# Mutating a minibinder against a TNase-like protein

The target is a TNase-like domain-containing protein from Alphaproteobacteria.

Target sequence: MSLFTYRARLSETSKTHPIYDADTVRLVADLGFGLLSELGPCRLYGIDAPEMRGADRPAGIAARDFLRALIAPGQWFTIRTFRDEKGKYGRYLCEIILADGTNVNELLVESGHAVTREY

Starting binder: MDTYIVEILKNQLNKAEGKILNIGEKLEGYFFERIKDKAKHYVIKRKDMQTPTIVKDEDVKVIKQ

The two are predicted to dock like this:
């Protein structure tokens, strides 16, 4: 169950694309009152995408490109964050909900680009 | 997956943008297939929209890949 909900968009503070792979994205959250918070790399909760290296790389690139097609720079969406705020890798866990209600984490699984992560 | 140019066959409302993809528009679409029922879709981008429009295969025709 998520703990918090924020309006967010892709981070644009680096020259590298904020979507490196299909389960990690760099985000900025709107905290209200004109305050924006760079969250750094955020892990898409509950899913695993193919690795960007090794034998799985073609599938990883396809999943990454699909995610990049869903989310554009400047697009605002909703994120729901989860308890493991900065996990063992210093990343927040989140779900991304597009303005039309599409749950990006779920769509990645439904489209075959990711699988459900077991904990 | 693969990117295609598709022609819109039925008006598609993007509620988030308050805009419509009109019949006859030729737009870039990113193909995907839902694994549950094999339903084919395209993620459609248009320059004036930030939120993409997801459309069904039956509502478009592919013009080129």
């Amino acid at each position: 169950m998520s703990l918090f909900t924020y309006r967010a968009r892709l981070s644009e503070t680096s020259k590298t694309h904020p979507i490196y792979d299909a389960d990690t994205v760099r985000l900025v959250a709107d905290l209200g009152f004109g305050l924006l918070s760079e969250l750094g790399p955020c892990r898409l909760y509950g899913i695993d995408a193919p690795e960007m290296r090794g034998a799985d790389r073609p599938a990883g690139i396809a999943a990454r490109d699909f995610l990049r097609a869903l989310i554009a720079p400047g697009q605002w969406f909703t994120i729901r964050t989860f308890r493991d705020e900065k996990g063992k890798y210093g990343r927040y866990l989140c779900e991304i909900i597009l303005a039309d209600g599409t749950n990006v984490n779920e769509l990645l699984v439904e489209s075959g680009h990711a699988v459900t992560r077991e904990y | 997956m693969d990117t295609y140019i598709v022609e819109i066959l039925k008006n598609q409302l993007n509620k988030a943008e308050g805009k419509i993809l009109n019949i006859g528009e030729k737009l870039e679409g990113y193909f995907f297939e839902r694994i549950k029922d094999k339903a084919k879709h395209y993620v459609i981008k248009r320059k004036d929209m930030q939120t993409p429009t997801i459309v069904k295969d039956e509502d478009v025709k592919v013009i080129k890949q």

Every structure and outcome here reflects a computed view of the interface, not a laboratory measurement.

## M1Q

Q: True or false: with M1Q, the binder is predicted to bind less well than its parent, the starting design.

A: False; it is predicted to bind better, and becomes the new parent. The binder's terminal M1 grazes target A62, whereas Q1 makes no lasting contact. The contacts do not explain the gain.

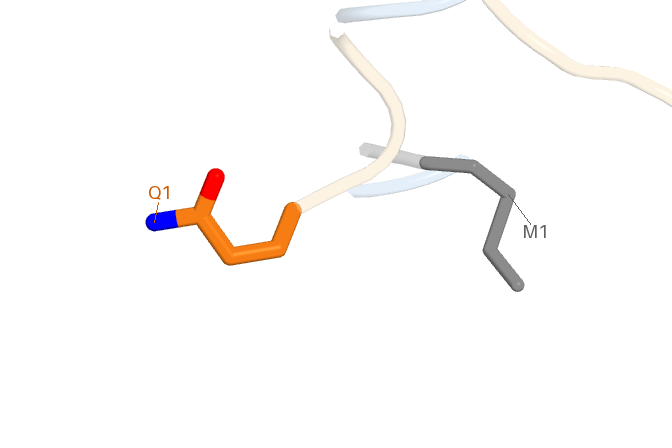
M1Q, with the old binder overlaid on the new pose: the old side chain is gray, the new one orange, and target residues, otherwise blue, are too distant to appear. Only one of the repeated predictions is pictured each time, with dashes for its possible hydrogen bonds; the text goes by what most predictions agree on, which may be fewer bonds.

## I54L

Q: Is predicted binding preserved, improved or reduced following I54L?

A: Greatly reduced, so I54 stays. This binder strand residue lightly touches target L70, T102 and L107, and with leucine the binder cannot be placed reliably. Both side chains are hydrophobic and equal in size, so shape probably matters, perhaps for the binder's own fold.

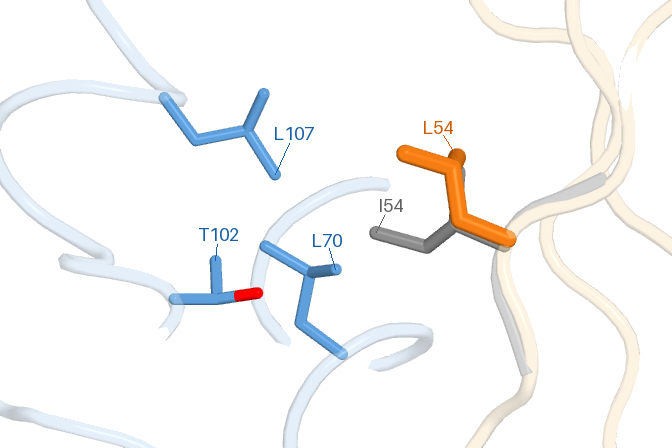
I54L overlaid on the parent's pose, near target L70, T102 and L107.

## Y30N

Q: Following Y30N, how does modelled binding compare with the parent's?

A: It is worse, and Y30 stays. From a binder strand, the tyrosine lies against D65, F66 and A69 on a target helix. Asparagine keeps only A69, although binder V43 now meets target F66. The small amide likely covers the helix less well than the broad ring.

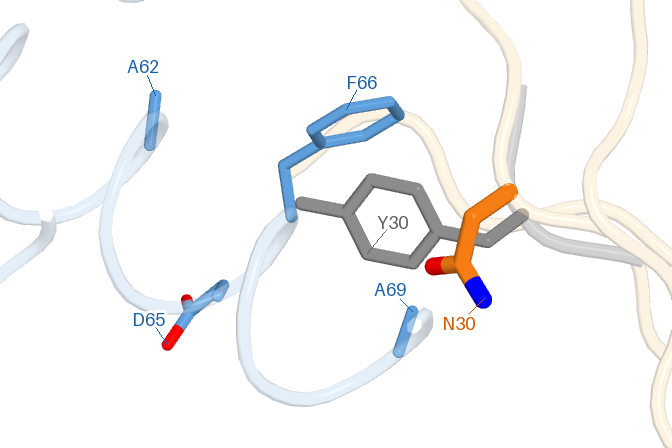
Y30N beside target A62, D65, F66 and A69.

## T51S

Q: Which way does computed binding move with T51S?

A: It stays about level, and the parent keeps T51. In this binder loop, threonine brushes target Q75 and A99, while serine brushes only Q75. Threonine's extra methyl group seems to contribute little.

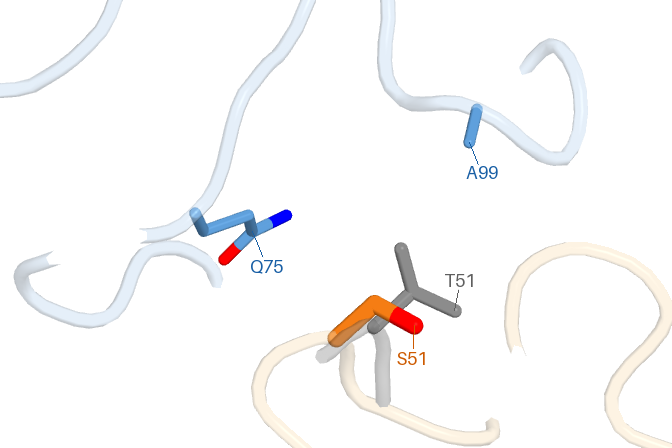
T51S beside target Q75 and A99.

## V43T

Q: Is the V43T mutant expected to bind more strongly than the parent?

A: No, it is expected to be far weaker, and is dropped. V43, on a binder strand, rests against target L70; the mutant has no dependable bound position. Threonine has nearly valine's shape, which suggests that the trouble is a hydroxyl in a hydrophobic contact.

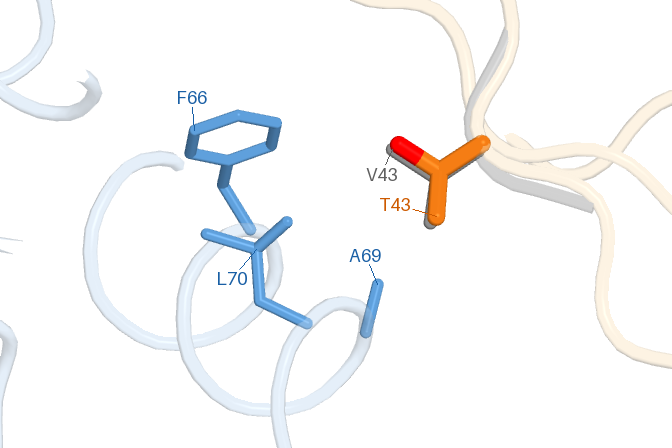
V43T overlaid on the parent's pose, near target F66, A69 and L70.

## V43A

Q: Is V43A predicted to be affinity-enhancing, affinity-reducing or affinity-neutral?

A: Strongly affinity-reducing in the prediction, so V43 stays. Again no convincing complex emerges. Alanine is nonpolar but probably too short to fill the space against target L70, so this position appears to need bulk as well as hydrophobicity.

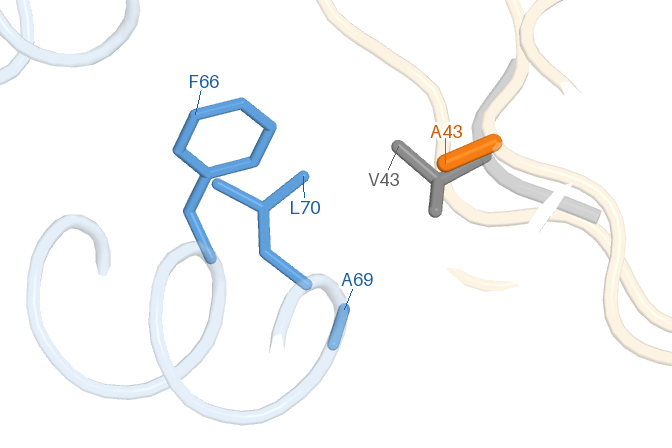
V43A overlaid on the parent's pose, near target F66, A69 and L70.

## R34W

Q: True or false: with R34W, predicted binding falls below the parent's.

A: True, by a wide margin, and R34 stays. This binder strand arginine forms a salt bridge with E110 on a target helix. With tryptophan the binder's placement becomes uncertain, plausibly because a bulky, neutral ring cannot replace the charge pair.

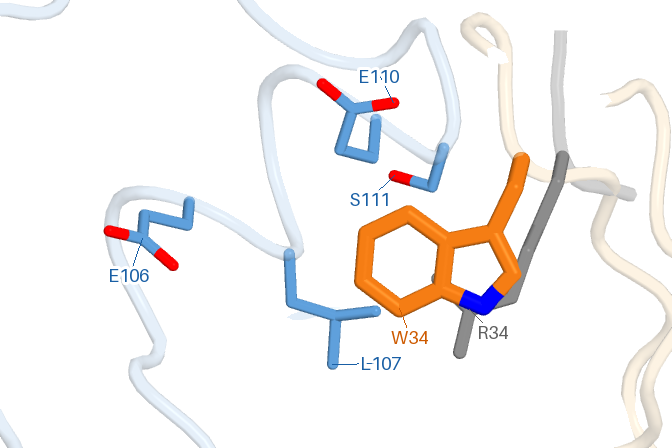
R34W beside target E106, L107, E110 and S111.

## F32L

Q: Does F32L preserve, improve or reduce modelled binding?

A: It reduces it sharply, and is discarded. On the same binder strand as Y30 and R34, F32 nestles against target F66 and L107, spanning two helices. Leucine leaves the docking unresolved, perhaps because it lacks the ring's reach and flat face.

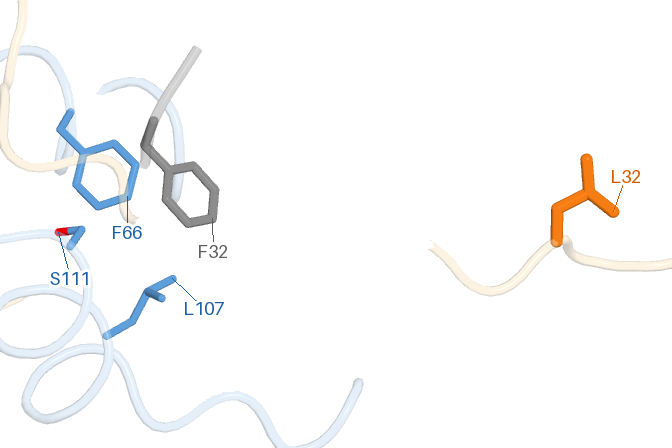
F32L overlaid on the parent's pose, near target F66, L107 and S111.

## F32W

Q: How does the F32W mutant compare with the parent in predicted binding?

A: It is far worse, so F32 stays. No trustworthy arrangement replaces phenylalanine's fit against target F66 and L107. Aromatic character alone seems insufficient, and the larger ring system may crowd the site.

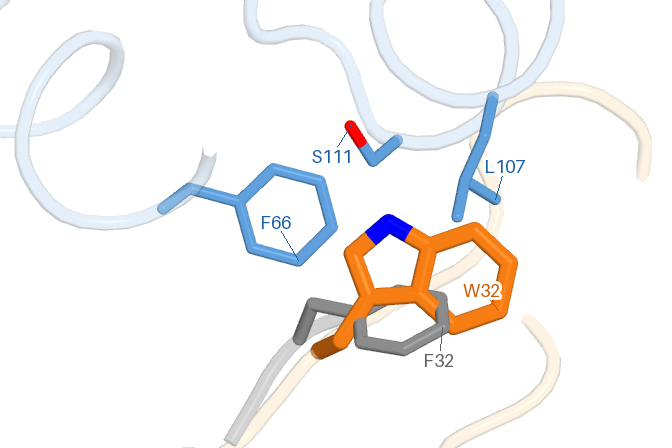
F32W overlaid on the parent's pose, near target F66, L107 and S111.

## T51D

Q: In which direction does T51D move predicted binding?

A: Upward, and T51D joins M1Q in the parent. Aspartate keeps threonine's glancing contacts with target Q75 and A99 and also grazes W76. Meanwhile, binder A16 loses its packing with target D100, as does binder P52 with target L70. These contacts do not readily explain the gain, though aspartate might favor a useful loop shape.

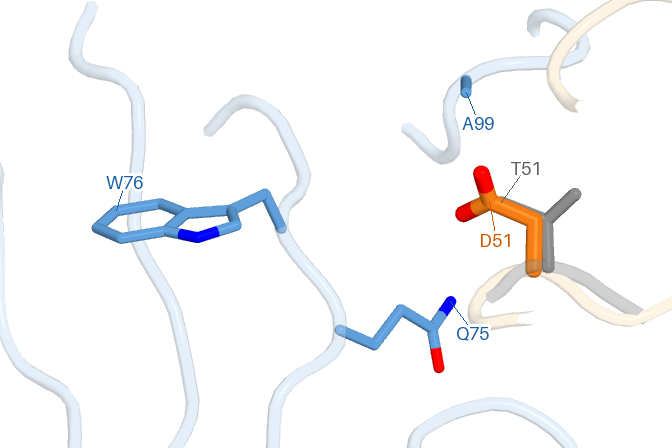
T51D beside target Q75, W76 and A99.

## A16L

Q: Is the A16L mutant a stronger predicted binder than the parent?

A: No, it is predicted to be much weaker, and A16 stays. This binder loop alanine sits against A99 in a target loop. With leucine the bound arrangement is in doubt, suggesting too little room for a larger side chain.

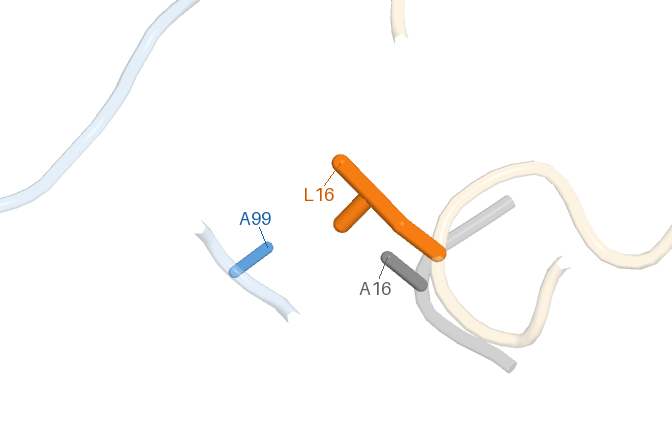
A16L beside target A99.

## I54F

Q: Does I54F enhance computed affinity, reduce it or leave it unchanged?

A: It reduces it severely, and is dropped. Isoleucine only skims target L70, T102 and L107, yet phenylalanine, like leucine, yields no reliable complex. Both lack isoleucine's branch next to the backbone, which may support the strand and its packing.

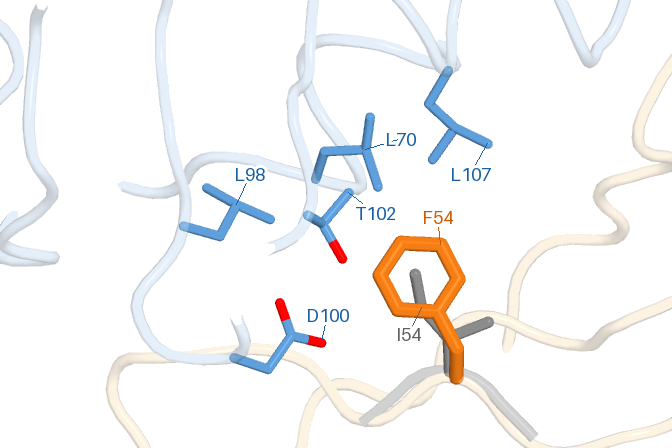
I54F overlaid on the parent's pose, near target L70, L98, D100, T102 and L107.

## K45P

Q: True or false: with K45P, the binder is no longer expected to bind as well as the parent.

A: True; the predicted loss is large, and the parent is unchanged. From a binder loop, K45 lies against target A69 and hydrogen-bonds to the backbone of target R68 and A69. Proline keeps the packing but cannot donate hydrogen bonds.

Elsewhere, binder Y30 loses target F66, and the salt bridge from binder R34 to target E110 breaks. Binder V43 and M49 gain packing with target F66 and G74, respectively, and binder D51 hydrogen-bonds to target Q75. The rigid proline seems to shift the interface, at a cost these gains do not repay.

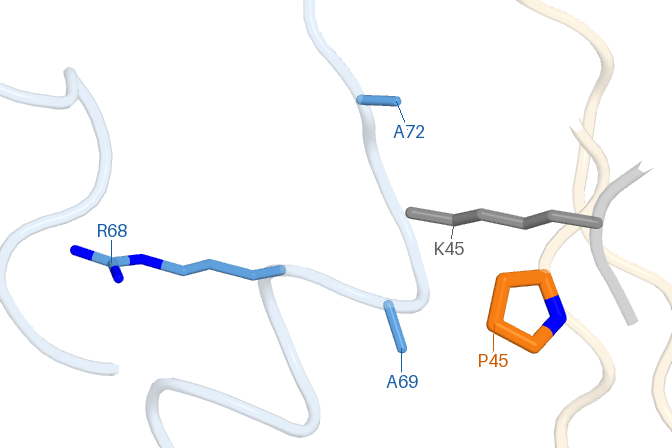
K45P beside target R68, A69 and A72.

## D51G

Q: After D51G, is modelled binding preserved, improved or reduced?

A: Reduced, so D51 stays. Glycine still brushes target Q75 but gives up aspartate's light contacts with W76 and A99. Since serine lost A99 at no evident cost, the missing W76 contact, the lost charge or a looser loop are likelier causes.

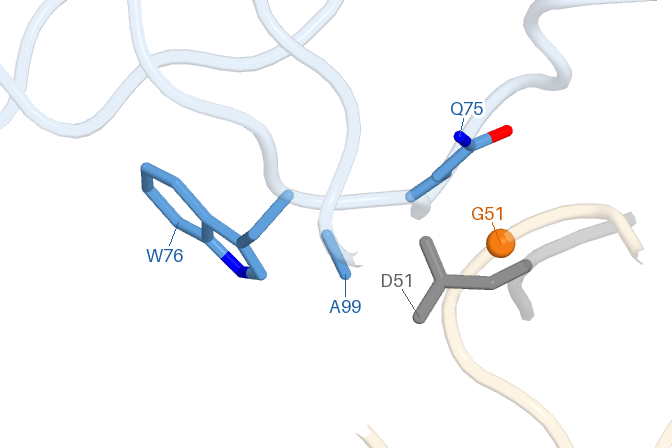
D51G beside target Q75, W76 and A99.

## K45R

Q: Following K45R, how does predicted binding compare with the parent's?

A: It is better, and the parent becomes M1Q/K45R/T51D. Lysine hydrogen-bonds to the target backbone at R68 and A69; arginine does so at A69 and L70, and also bonds to target Q75, though the packing against A69 is gone. Its broad guanidinium group offers more donors and probably ties the helix end to the following loop more effectively.

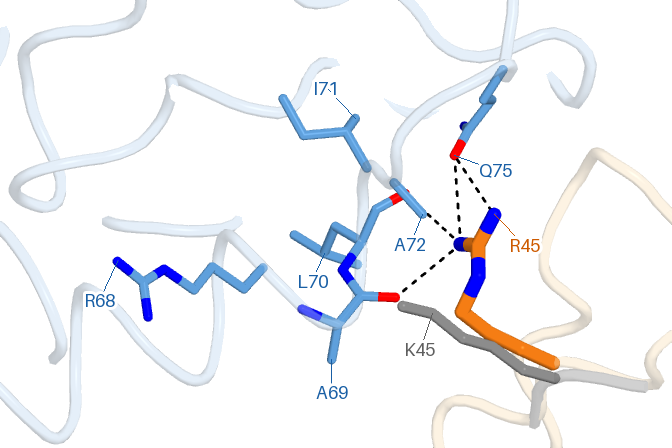
K45R beside target R68, A69, L70 and Q75.

## I35Y

Q: Which way does expected binding move with I35Y?

A: Downward, so I35 stays. This binder loop residue makes a backbone-to-backbone hydrogen bond with target E110 and rests against target G112. Tyrosine keeps both and adds packing against E110, so the contacts leave the decline unexplained.

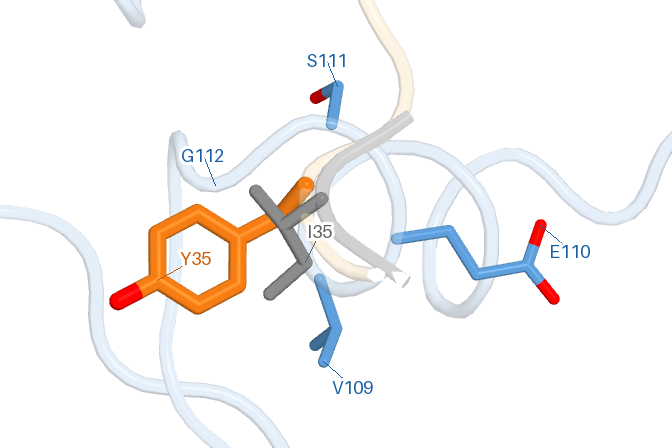
I35Y beside target V109, E110, S111 and G112.

## P52R

Q: Is the P52R mutant predicted to bind more strongly than the parent?

A: No, it is predicted to be weaker, and P52 stays. The binder's loop proline only grazes target L70, Q75 and L98. Arginine lies against target L98, forms a salt bridge with D100 and hydrogen-bonds to T102. Binder D51 also gains a hydrogen bond to target Q75, but binder A16 loses target A99. That loss, or the loss of proline's rigidity, may outweigh the new bonds.

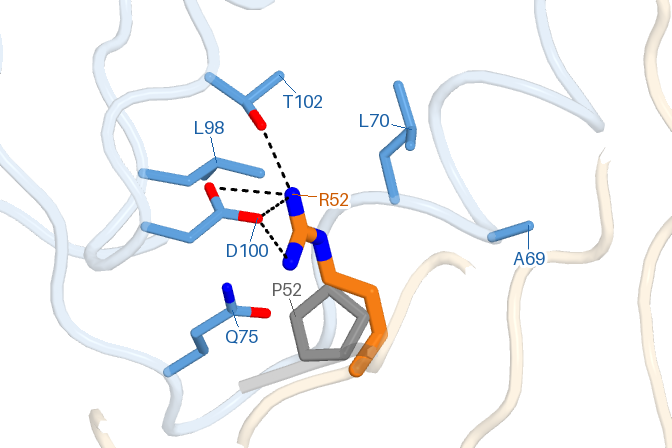
P52R beside target L70, Q75, L98, D100 and T102.

## R34E

Q: Is R34E modelled as affinity-enhancing, affinity-reducing or affinity-neutral?

A: Strongly affinity-reducing in the model, so R34 stays. The mutant has no credible placement on the target. Glutamate likely turns the attraction to target E110 into repulsion; together with R34W, this points to a need for the salt bridge.

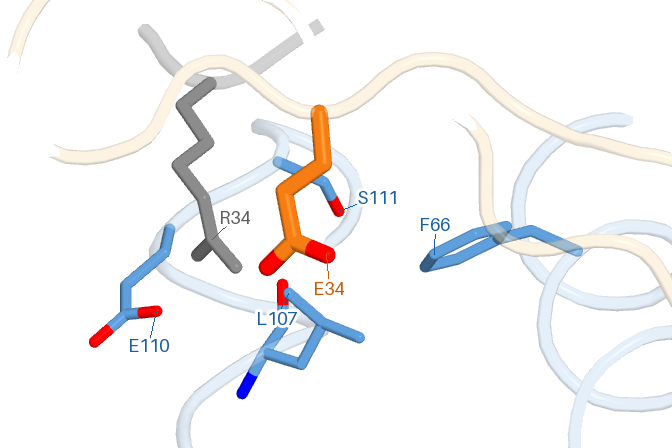
R34E overlaid on the parent's pose, near target F66, L107, E110 and S111.

## M1Q/K45R/T51D

The best design carries M1Q/K45R/T51D. Its interface is modelled with confidence, and it is predicted to bind far better than the starting design.

Final binder: QDTYIVEILKNQLNKAEGKILNIGEKLEGYFFERIKDKAKHYVIRRKDMQDPTIVKDEDVKVIKQ

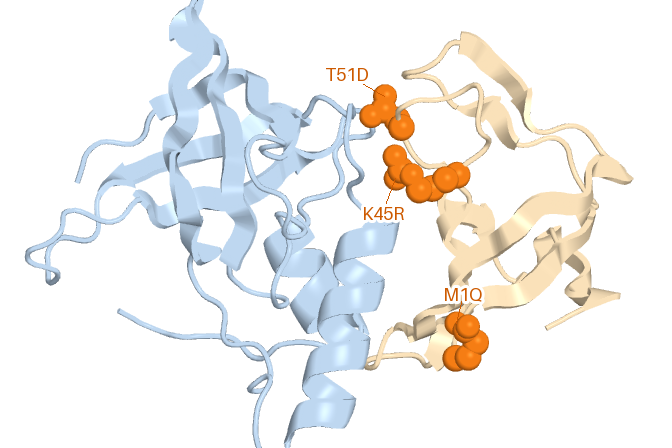
The final complex, with the target pale blue, the binder pale orange and the side chains changed by M1Q/K45R/T51D as orange spheres.

## What this target wants from a binder

The predictions favor closely fitted aromatic and hydrophobic side chains against the target's helices: binder Y30 over target D65, F66 and A69, binder F32 against target F66 and L107, and binder V43 against target L70. They also prefer a small binder residue, A16, opposite target A99, and isoleucine at binder position 54 despite its faint contacts.

Around that patch, they favor polar anchors. Binder R34 pairs with target E110, whose backbone also bonds to that of binder I35, while binder R45 donates hydrogen bonds to target Q75 and the backbone of A69 and L70. Binder Q1 and D51 are preferred too, for reasons the contacts leave unclear.

On the binder, the predictions argue against resizing A16, Y30, F32 or V43, making position 43 polar, reshaping I54, removing the positive charge at 34, or placing proline at 45 or glycine at 51. Extra contacts are no guarantee either: I35Y and P52R both add some, and both are predicted to bind less well.